# A nanobody against a DUF2325 protein, swap by swap

Our starting design is a nanobody that lays its CDR3 along a strand of the target, a DUF2325 domain-containing protein from Bacillaceae, while CDR2 rests against a neighbouring helix. Every structure and binding outcome here is computed, not measured.

Target: MCTIAIIGGSRESSIKKYVESRGVTILFHDGKMNRPSSKYRSMIRKADVVTLMIDALNHNSMKTARGIAKELKKPLVYTKGKGITLAIDLSLLEYEKQK

Starting nanobody: QVQLQESGGGLVQAGGSLTLSCAVSGLTSSIRTAGWFRQAPGKEREFVAAINLVLSITYYTDSVKGRFTISRDNAKNTVFLQMNSLKPEDTAVYYCAAVEFMIVGVVFSRDLFDYWGQGTQVTVSS

Folding the sequences together gives this model.
């Protein structure tokens, strides 16, 4: 079982079926929050792979999330696209490399 | 920050019903997933139900499907667990849990949740 933290992007109401078909668990936040470091840390600590949607995060949020992921030694994936399905696929590829 | 307080527990006969409530206070707009766990004596705390508050998607452990319903009242910042057709094996302390991100998935472990209530006892007599 792989738990993927996705930070950034927009919620998609149709992702449930895709997530279930891949047998994963997604922790998702759009990255729009005040004083985000403790919240990003909570997500990142719980995840096996962290994916940052770079077009959807401001500079400070990106640096904060990246710094935490590196501190906690979590695999990082960056994506520019809008699609959470692509983010899931790329995250699973990165997770498989860790085996 | 965020505080959770359960209510509605009690003693009920098998086949009966109870509604549990979880009042959410503090920074309530930050909560994105809420759920219910339960713990019987001598057992580990186990997942019962969860609701993704952003997408309104609900999840249930297999043993309660069709009998329990999780819901919310946004106006009152309250999450509910309607428990019908109760069985003695449902006897446990029930805990409300919450976290500030969405969860979409197939496995809901207690480690995914940051905020916890103190629990409310449900006892189902035969």
């Amino acid at each position: 079982m792989c738990t993927i933290a996705i930070i950034g992007g927009s919620r998609e109401s149709s992702i449930k079926k895709y997530v279930e078909s891949r047998g994963v668990t997604i922790l998702f936040h759009d990255g729009k929050m005040n004083r985000p470091s403790s919240k990003y840390r909570s997500m990142i600590r719980k995840a096996d792979v962290v994916t940052l949607m770079i077009d959807a995060l401001n500079h400070n949020s990106m640096k904060t999330a990246r710094g935490i992921a590196k501190e906690l030694k979590k695999p990082l994936v960056y994506t520019k696209g809008k699609g959470i399905t692509l983010a899931i696929d790329l995250s699973l590829l990165e997770y498989e490399k860790q085996k | 920050q965020v505080q959770l307080q359960e209510s509605g527990g009690g003693l009920v006969q098998a086949g009966g019903s109870l509604t549990l409530s979880c009042a959410v206070s503090g920074l309530t707009s930050s909560i994105r997933t809420a759920g219910w766990f339960r713990q019987a004596p001598g057992k580990e705390r186990e997942f019962v139900a969860a609701i993704n508050l952003v997408l309104s998607i609900t999840y249930y452990t297999d043993s309660v499907k069709g009998r329990f319903t999780i819901s919310r009242d946004n106006a009152k910042n309250t999450v509910f667990l309607q428990m019908n057709s109760l069985k003695p094996e449902d006897t446990a302390v029930y805990y409300c849990a919450a976290v500030e991100f969405m969860i979409v998935g197939v496995v809901f472990s207690r480690d995914l949740f940051d905020y916890w209530g103190q629990g409310t006892q449900v006892t189902v007599s035969s």

We number each chain sequentially, without an antibody scheme. The binder's Met102 and Val104 make backbone hydrogen bonds with target Phe28 and Ile26. Nearby, binder Phe101 nestles against target Leu27, Met43 and Lys46. Each variant changes the best binder so far, which we call the parent.

## 1. p.Ile57Leu and p.Val107Ser

Ile57 in CDR2 touches target Lys16, and Val107 in CDR3 touches target Met1. According to the prediction, these swaps make the binder far better at holding the target, so both carry forward.

Leu57 keeps its contact, Ser107 gains a backbone hydrogen bond to target Thr25, and binder Val106 pairs backbones with target Val24. Extended strand pairing may help, though we cannot credit either swap alone.

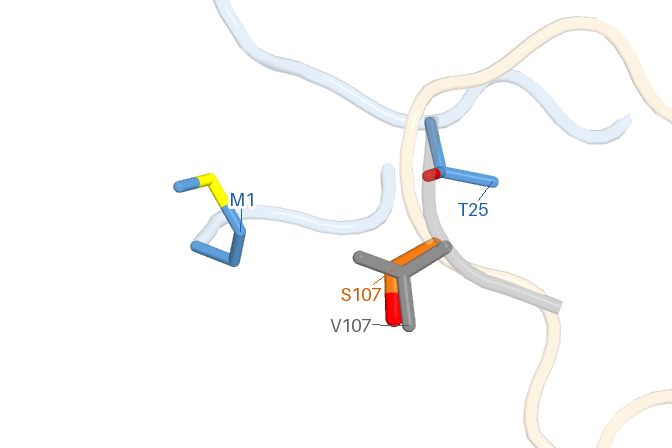
The p.Val107Ser swap, old side chain gray and new orange, with target Met1 and Thr25 in blue. Only one of the repeated predictions is pictured each time, with dashes for its possible hydrogen bonds; only those that persist from model to model count as bonds in the text.

## 2. p.Met102Phe and p.Val106Phe

Met102 lies against target Arg11 and Phe28, and Val106 against target Met1, Glu20, Gly23 and Val24. After these swaps, the binder is predicted to hold on far more loosely than the parent.

Phe102 loses target Arg11, while Phe106 loses Glu20 and the backbone bonds to Val24 and Thr25. One or both rings may be too bulky.

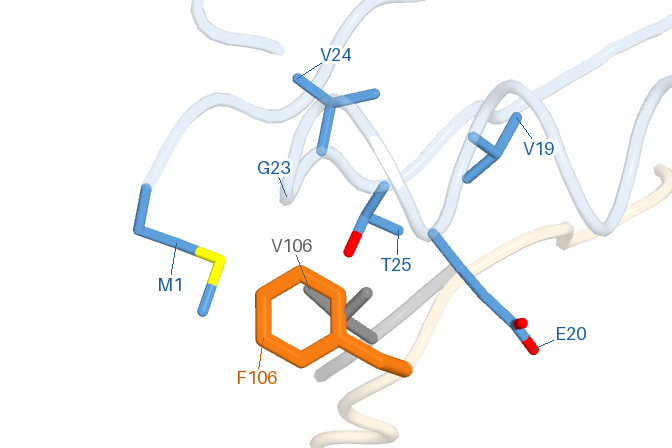
The p.Val106Phe swap near target Met1, Glu20, Gly23 and Val24.

## 3. p.Gly105His

Gly105 in CDR3 only grazes target Val19, Val24 and Thr25. Introducing histidine is expected to lower binding sharply. No reliable pose emerges, so we can only suspect that the ring lacks room.

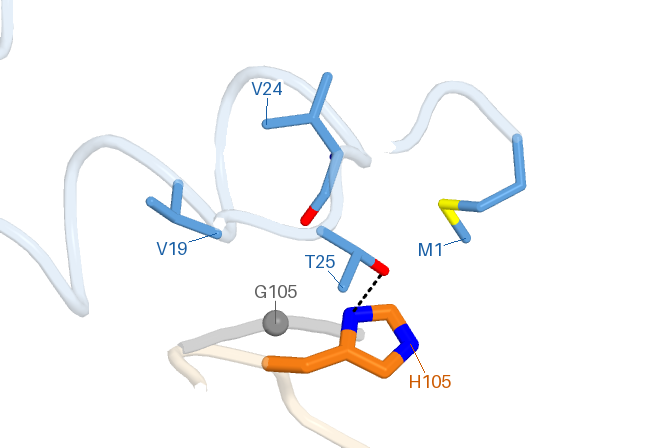
The p.Gly105His swap near target Val19, Val24 and Thr25.

## 4. p.Met102Pro and p.Val106Pro

Met102 and Val106 pair backbones with target Phe28 and Val24. This variant's predicted binding falls far below the parent's, and its placement is uncertain. Proline lacks an amide hydrogen and constrains the backbone, so it plausibly disrupts that pairing.

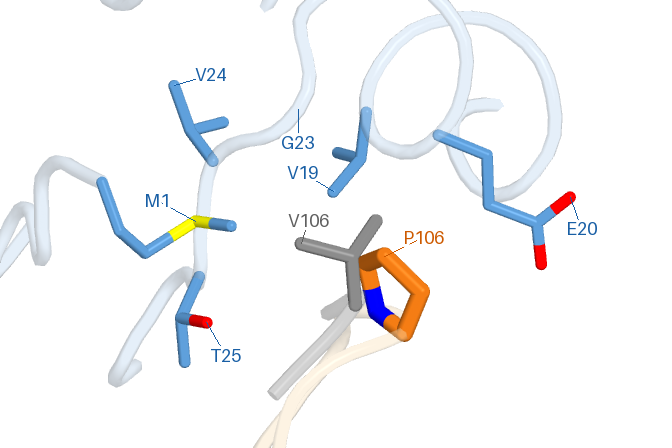
The p.Val106Pro swap near target Gly23, Val24 and Thr25.

## 5. p.Gly105Ser and p.Asp114Gly

Gly105 skims the target strand, while Asp114, late in CDR3, hydrogen-bonds to target Ser42 and forms a salt bridge with Lys46. The prediction says these swaps make the binder worse at holding the target.

Ser105 hydrogen-bonds to target Thr25, but Gly114 makes no lasting contact. The cost could come from losing aspartate's interactions, from crowding by serine, or both.

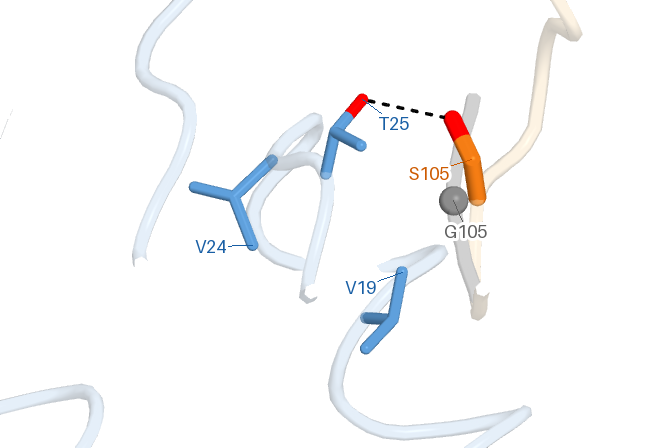
The p.Gly105Ser swap beside target Val19, Val24 and Thr25.

## 6. p.Arg32Lys and p.Val104Leu

Arg32 in CDR1 brushes target His29, and Val104 sits against target Ile15 and Val19. After these swaps, the modelled grip is looser than the parent's.

Lys32 stays peripheral. Leu104 adds packing against target Ile26, yet binder Val106 loses its Val24 packing and Thr25 bond. Perhaps the longer side chain nudges the loop outward.

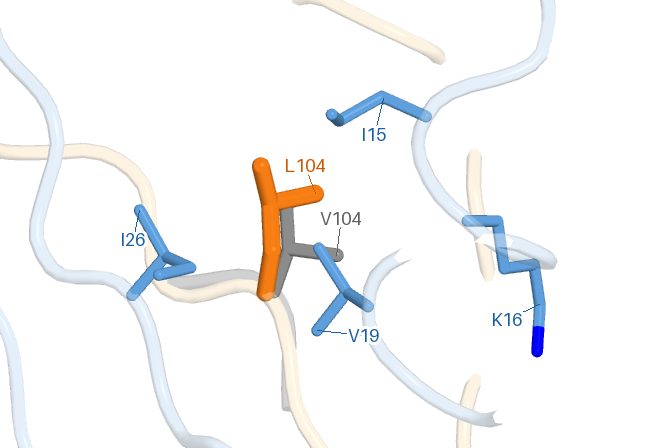
The p.Val104Leu swap among target Ile15, Val19 and Ile26.

## 7. p.Met102Ile

Met102, remember, reaches both Arg11 and Phe28 on the target. Introducing isoleucine is predicted to lower binding. Ile102 keeps Phe28 but loses Arg11, suggesting that a shorter, branched hydrocarbon cannot span the two.

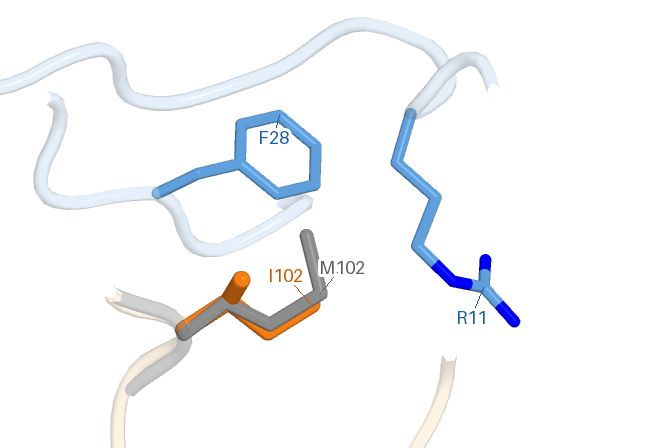
The p.Met102Ile swap beside target Arg11 and Phe28.

## 8. p.Ile103Phe and p.Asp114Thr

Ile103 in CDR3 rests on target Leu27, and Asp114 engages target Ser42 and Lys46. This variant's computed binding underperforms the parent's by a wide margin. Without a trustworthy pose, we can only guess at crowding by the ring or the cost of removing a negative charge.

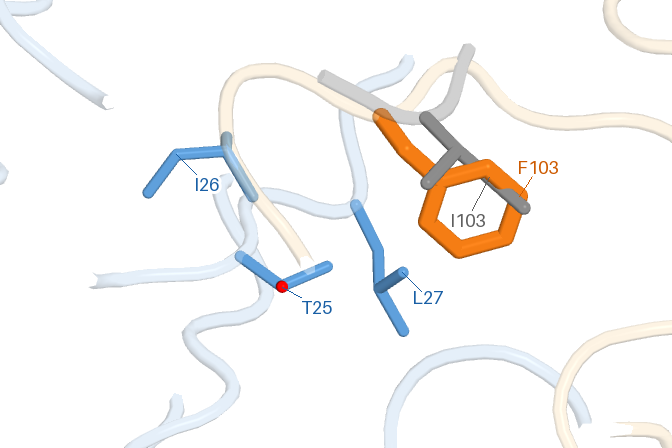
The p.Ile103Phe swap, laid onto the parent's pose, near target Thr25, Ile26 and Leu27.

## 9. p.Met102Glu

We return to Met102 and its target neighbours, Arg11 and Phe28. According to the prediction, glutamate makes the binder better at holding the target, and this variant becomes the parent.

Glu102 keeps the Phe28 contacts and forms a salt bridge with Arg11. Binder Leu55 also gains target Glu12 and Ser13, and Leu57 gains Ser13. Glutamate probably suits this spot by combining methionine-like reach with a complementary charge.

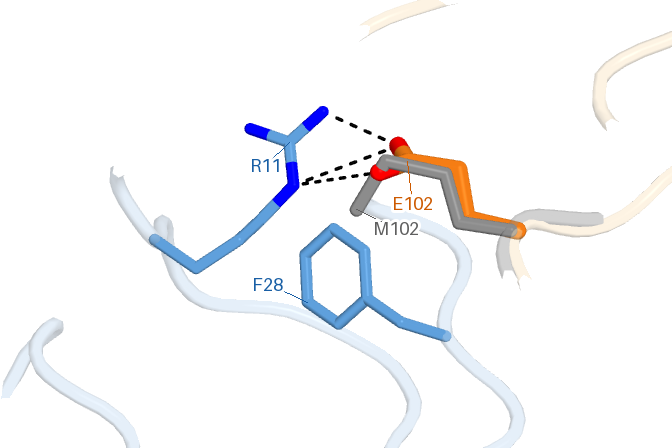
The p.Met102Glu swap beside target Arg11 and Phe28.

## 10. p.Val54Gln and p.Glu102Met

Val54 in CDR2 hardly reaches target Arg11, the salt-bridge partner of binder Glu102. After these swaps, the binder is expected to hold on more loosely than the parent.

Gln54 gains packing and a backbone hydrogen bond with Arg11, but Met102 leaves that arginine, and CDR2 loses target Glu12 and Ser13. The new bond apparently cannot make up for those losses.

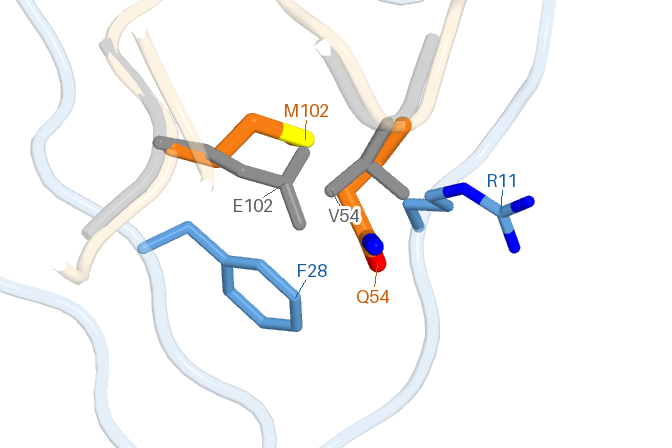
The p.Val54Gln and p.Glu102Met swaps with target Arg11 and Phe28.

## 11. p.Ile103Arg

Ile103 makes a hydrophobic contact with target Leu27. Introducing arginine is predicted to lower binding greatly.

Arg103 still touches that leucine, but backbone bonds from binder Val106 to target Thr25 and binder Leu112 to target Lys46 disappear. A long, positive side chain likely fits poorly on a greasy patch near a lysine.

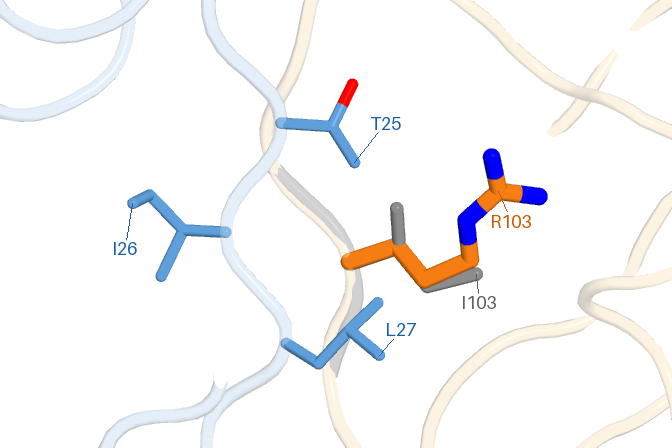
The p.Ile103Arg swap near target Thr25, Ile26 and Leu27.

## 12. p.Glu102Tyr and p.Val104Met

Glu102 pairs with target Arg11, while Val104 meets target Ile15, Lys16 and Val19. This variant's predicted binding underperforms the parent's.

Tyr102 touches Arg11 without a salt bridge, and Met104 trades Lys16 and Val19 for packing against target Ile26. Either change could be responsible.

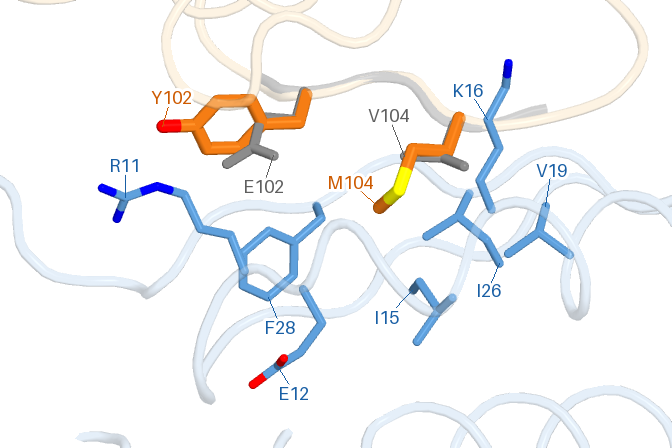
The p.Glu102Tyr and p.Val104Met swaps with target Arg11, Ile15, Ile26 and Phe28.

## 13. p.Leu27Gly

Now take the binder's own Leu27, in CDR1, which has no persistent target contact. According to the prediction, glycine leaves the binder about as good at holding the target. Gly27 makes no lasting contact either, which probably explains the tolerance.

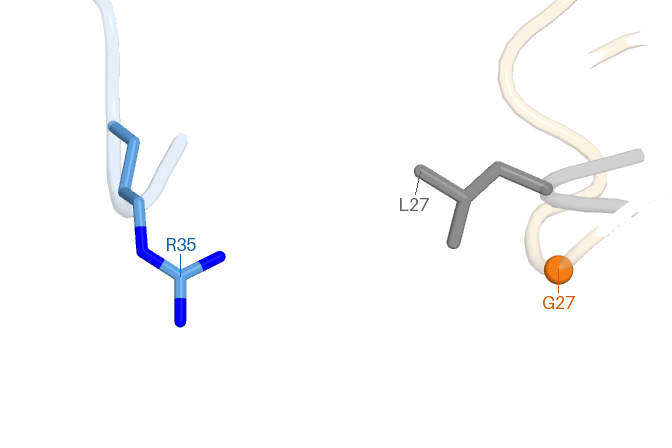
The binder's p.Leu27Gly swap with target Arg35.

## 14. p.Asp111Gly and p.Phe113Tyr

Both CDR3 residues only brush target Lys46. After these swaps, the modelled binder holds on about as tightly as the parent. Their replacements also just graze Lys46, suggesting that these side chains contribute little.

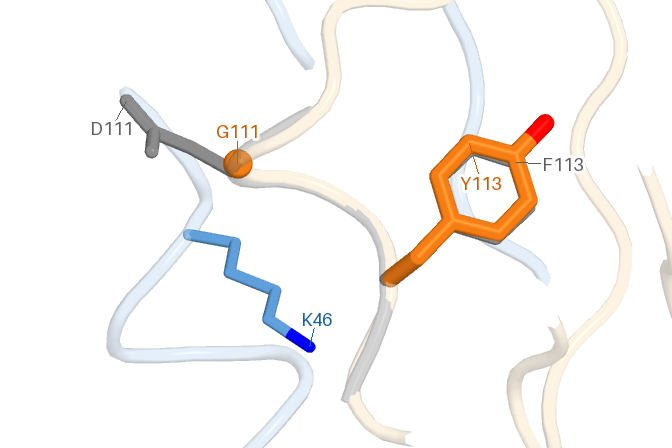
The p.Asp111Gly and p.Phe113Tyr swaps near target Lys46.

## 15. p.Gly105Ala

Gly105, again, lightly touches target Val19, Val24 and Thr25. Introducing alanine is expected to leave binding essentially intact.

Ala105 and binder Leu112 gain packing against Thr25, while binder Val106 loses target Met1, Gly23 and its backbone pairing with Val24. A methyl group seems to fit, with gains offsetting losses.

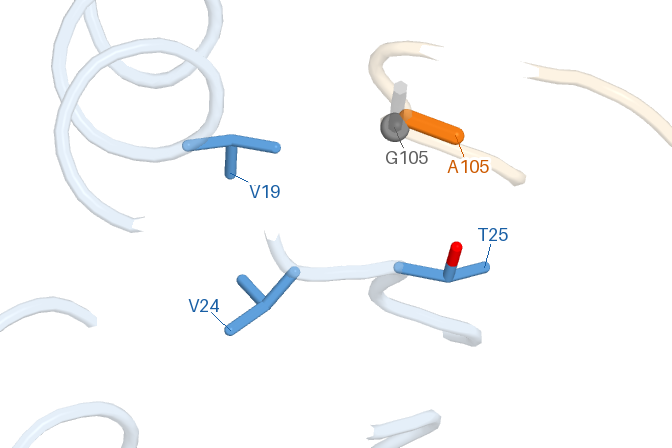
The p.Gly105Ala swap beside target Val19, Val24 and Thr25.

## 16. p.Asp114Asn

Asp114 has its hydrogen bond to target Ser42 and its salt bridge with Lys46. This variant's predicted binding parallels the parent's. Asn114 hydrogen-bonds to both partners, so polar contact appears to matter more here than charge.

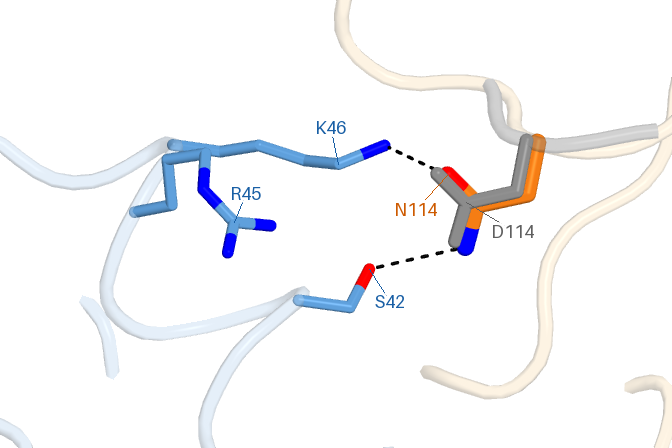
The p.Asp114Asn swap near target Ser42, Arg45 and Lys46.

## 17. p.Leu55Thr

Leu55 in CDR2 spans target Arg11, Glu12 and Ser13. The prediction says threonine makes the binder worse at holding the target. Thr55 retains only Arg11, probably because it is too short to cover that surface.

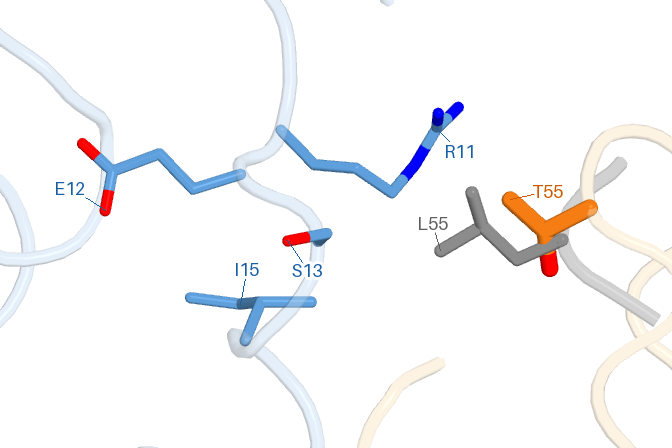
The p.Leu55Thr swap near target Arg11, Glu12 and Ser13.

## What this target wants

The best design overall is variant 9, carrying p.Ile57Leu, p.Met102Glu and p.Val107Ser. Its predicted binding is far better than the starting design's, and its modelled interface is confident.

Final nanobody: QVQLQESGGGLVQAGGSLTLSCAVSGLTSSIRTAGWFRQAPGKEREFVAAINLVLSLTYYTDSVKGRFTISRDNAKNTVFLQMNSLKPEDTAVYYCAAVEFEIVGVSFSRDLFDYWGQGTQVTVSS

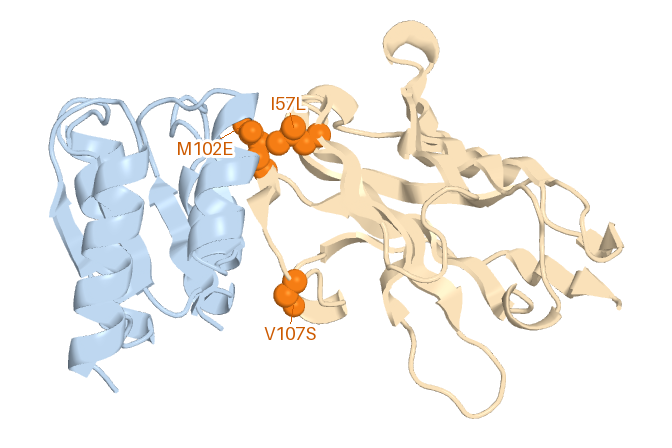
The final complex, target pale blue and binder pale orange, with side chains changed from the start as orange spheres.

The predictions favor a CDR3 that pairs its backbone with target Phe28, Ile26 and Val24 through binder positions 102, 104 and 106. Along that stretch, they favor glutamate at 102 to meet target Arg11, compact hydrophobic side chains at 103, 104 and 106, and glycine or alanine at 105. Our evidence for 104 and 106 comes only from paired swaps.

Around this core, they favor leucine at binder position 55, Leu57 together with Ser107, and a hydrogen-bonding aspartate or asparagine at 114. They disfavor arginine at 103, histidine at 105, and the combinations that put prolines or phenylalanines into the paired stretch. Finally, judge the whole interface, because several variants gain a contact and still lose predicted binding.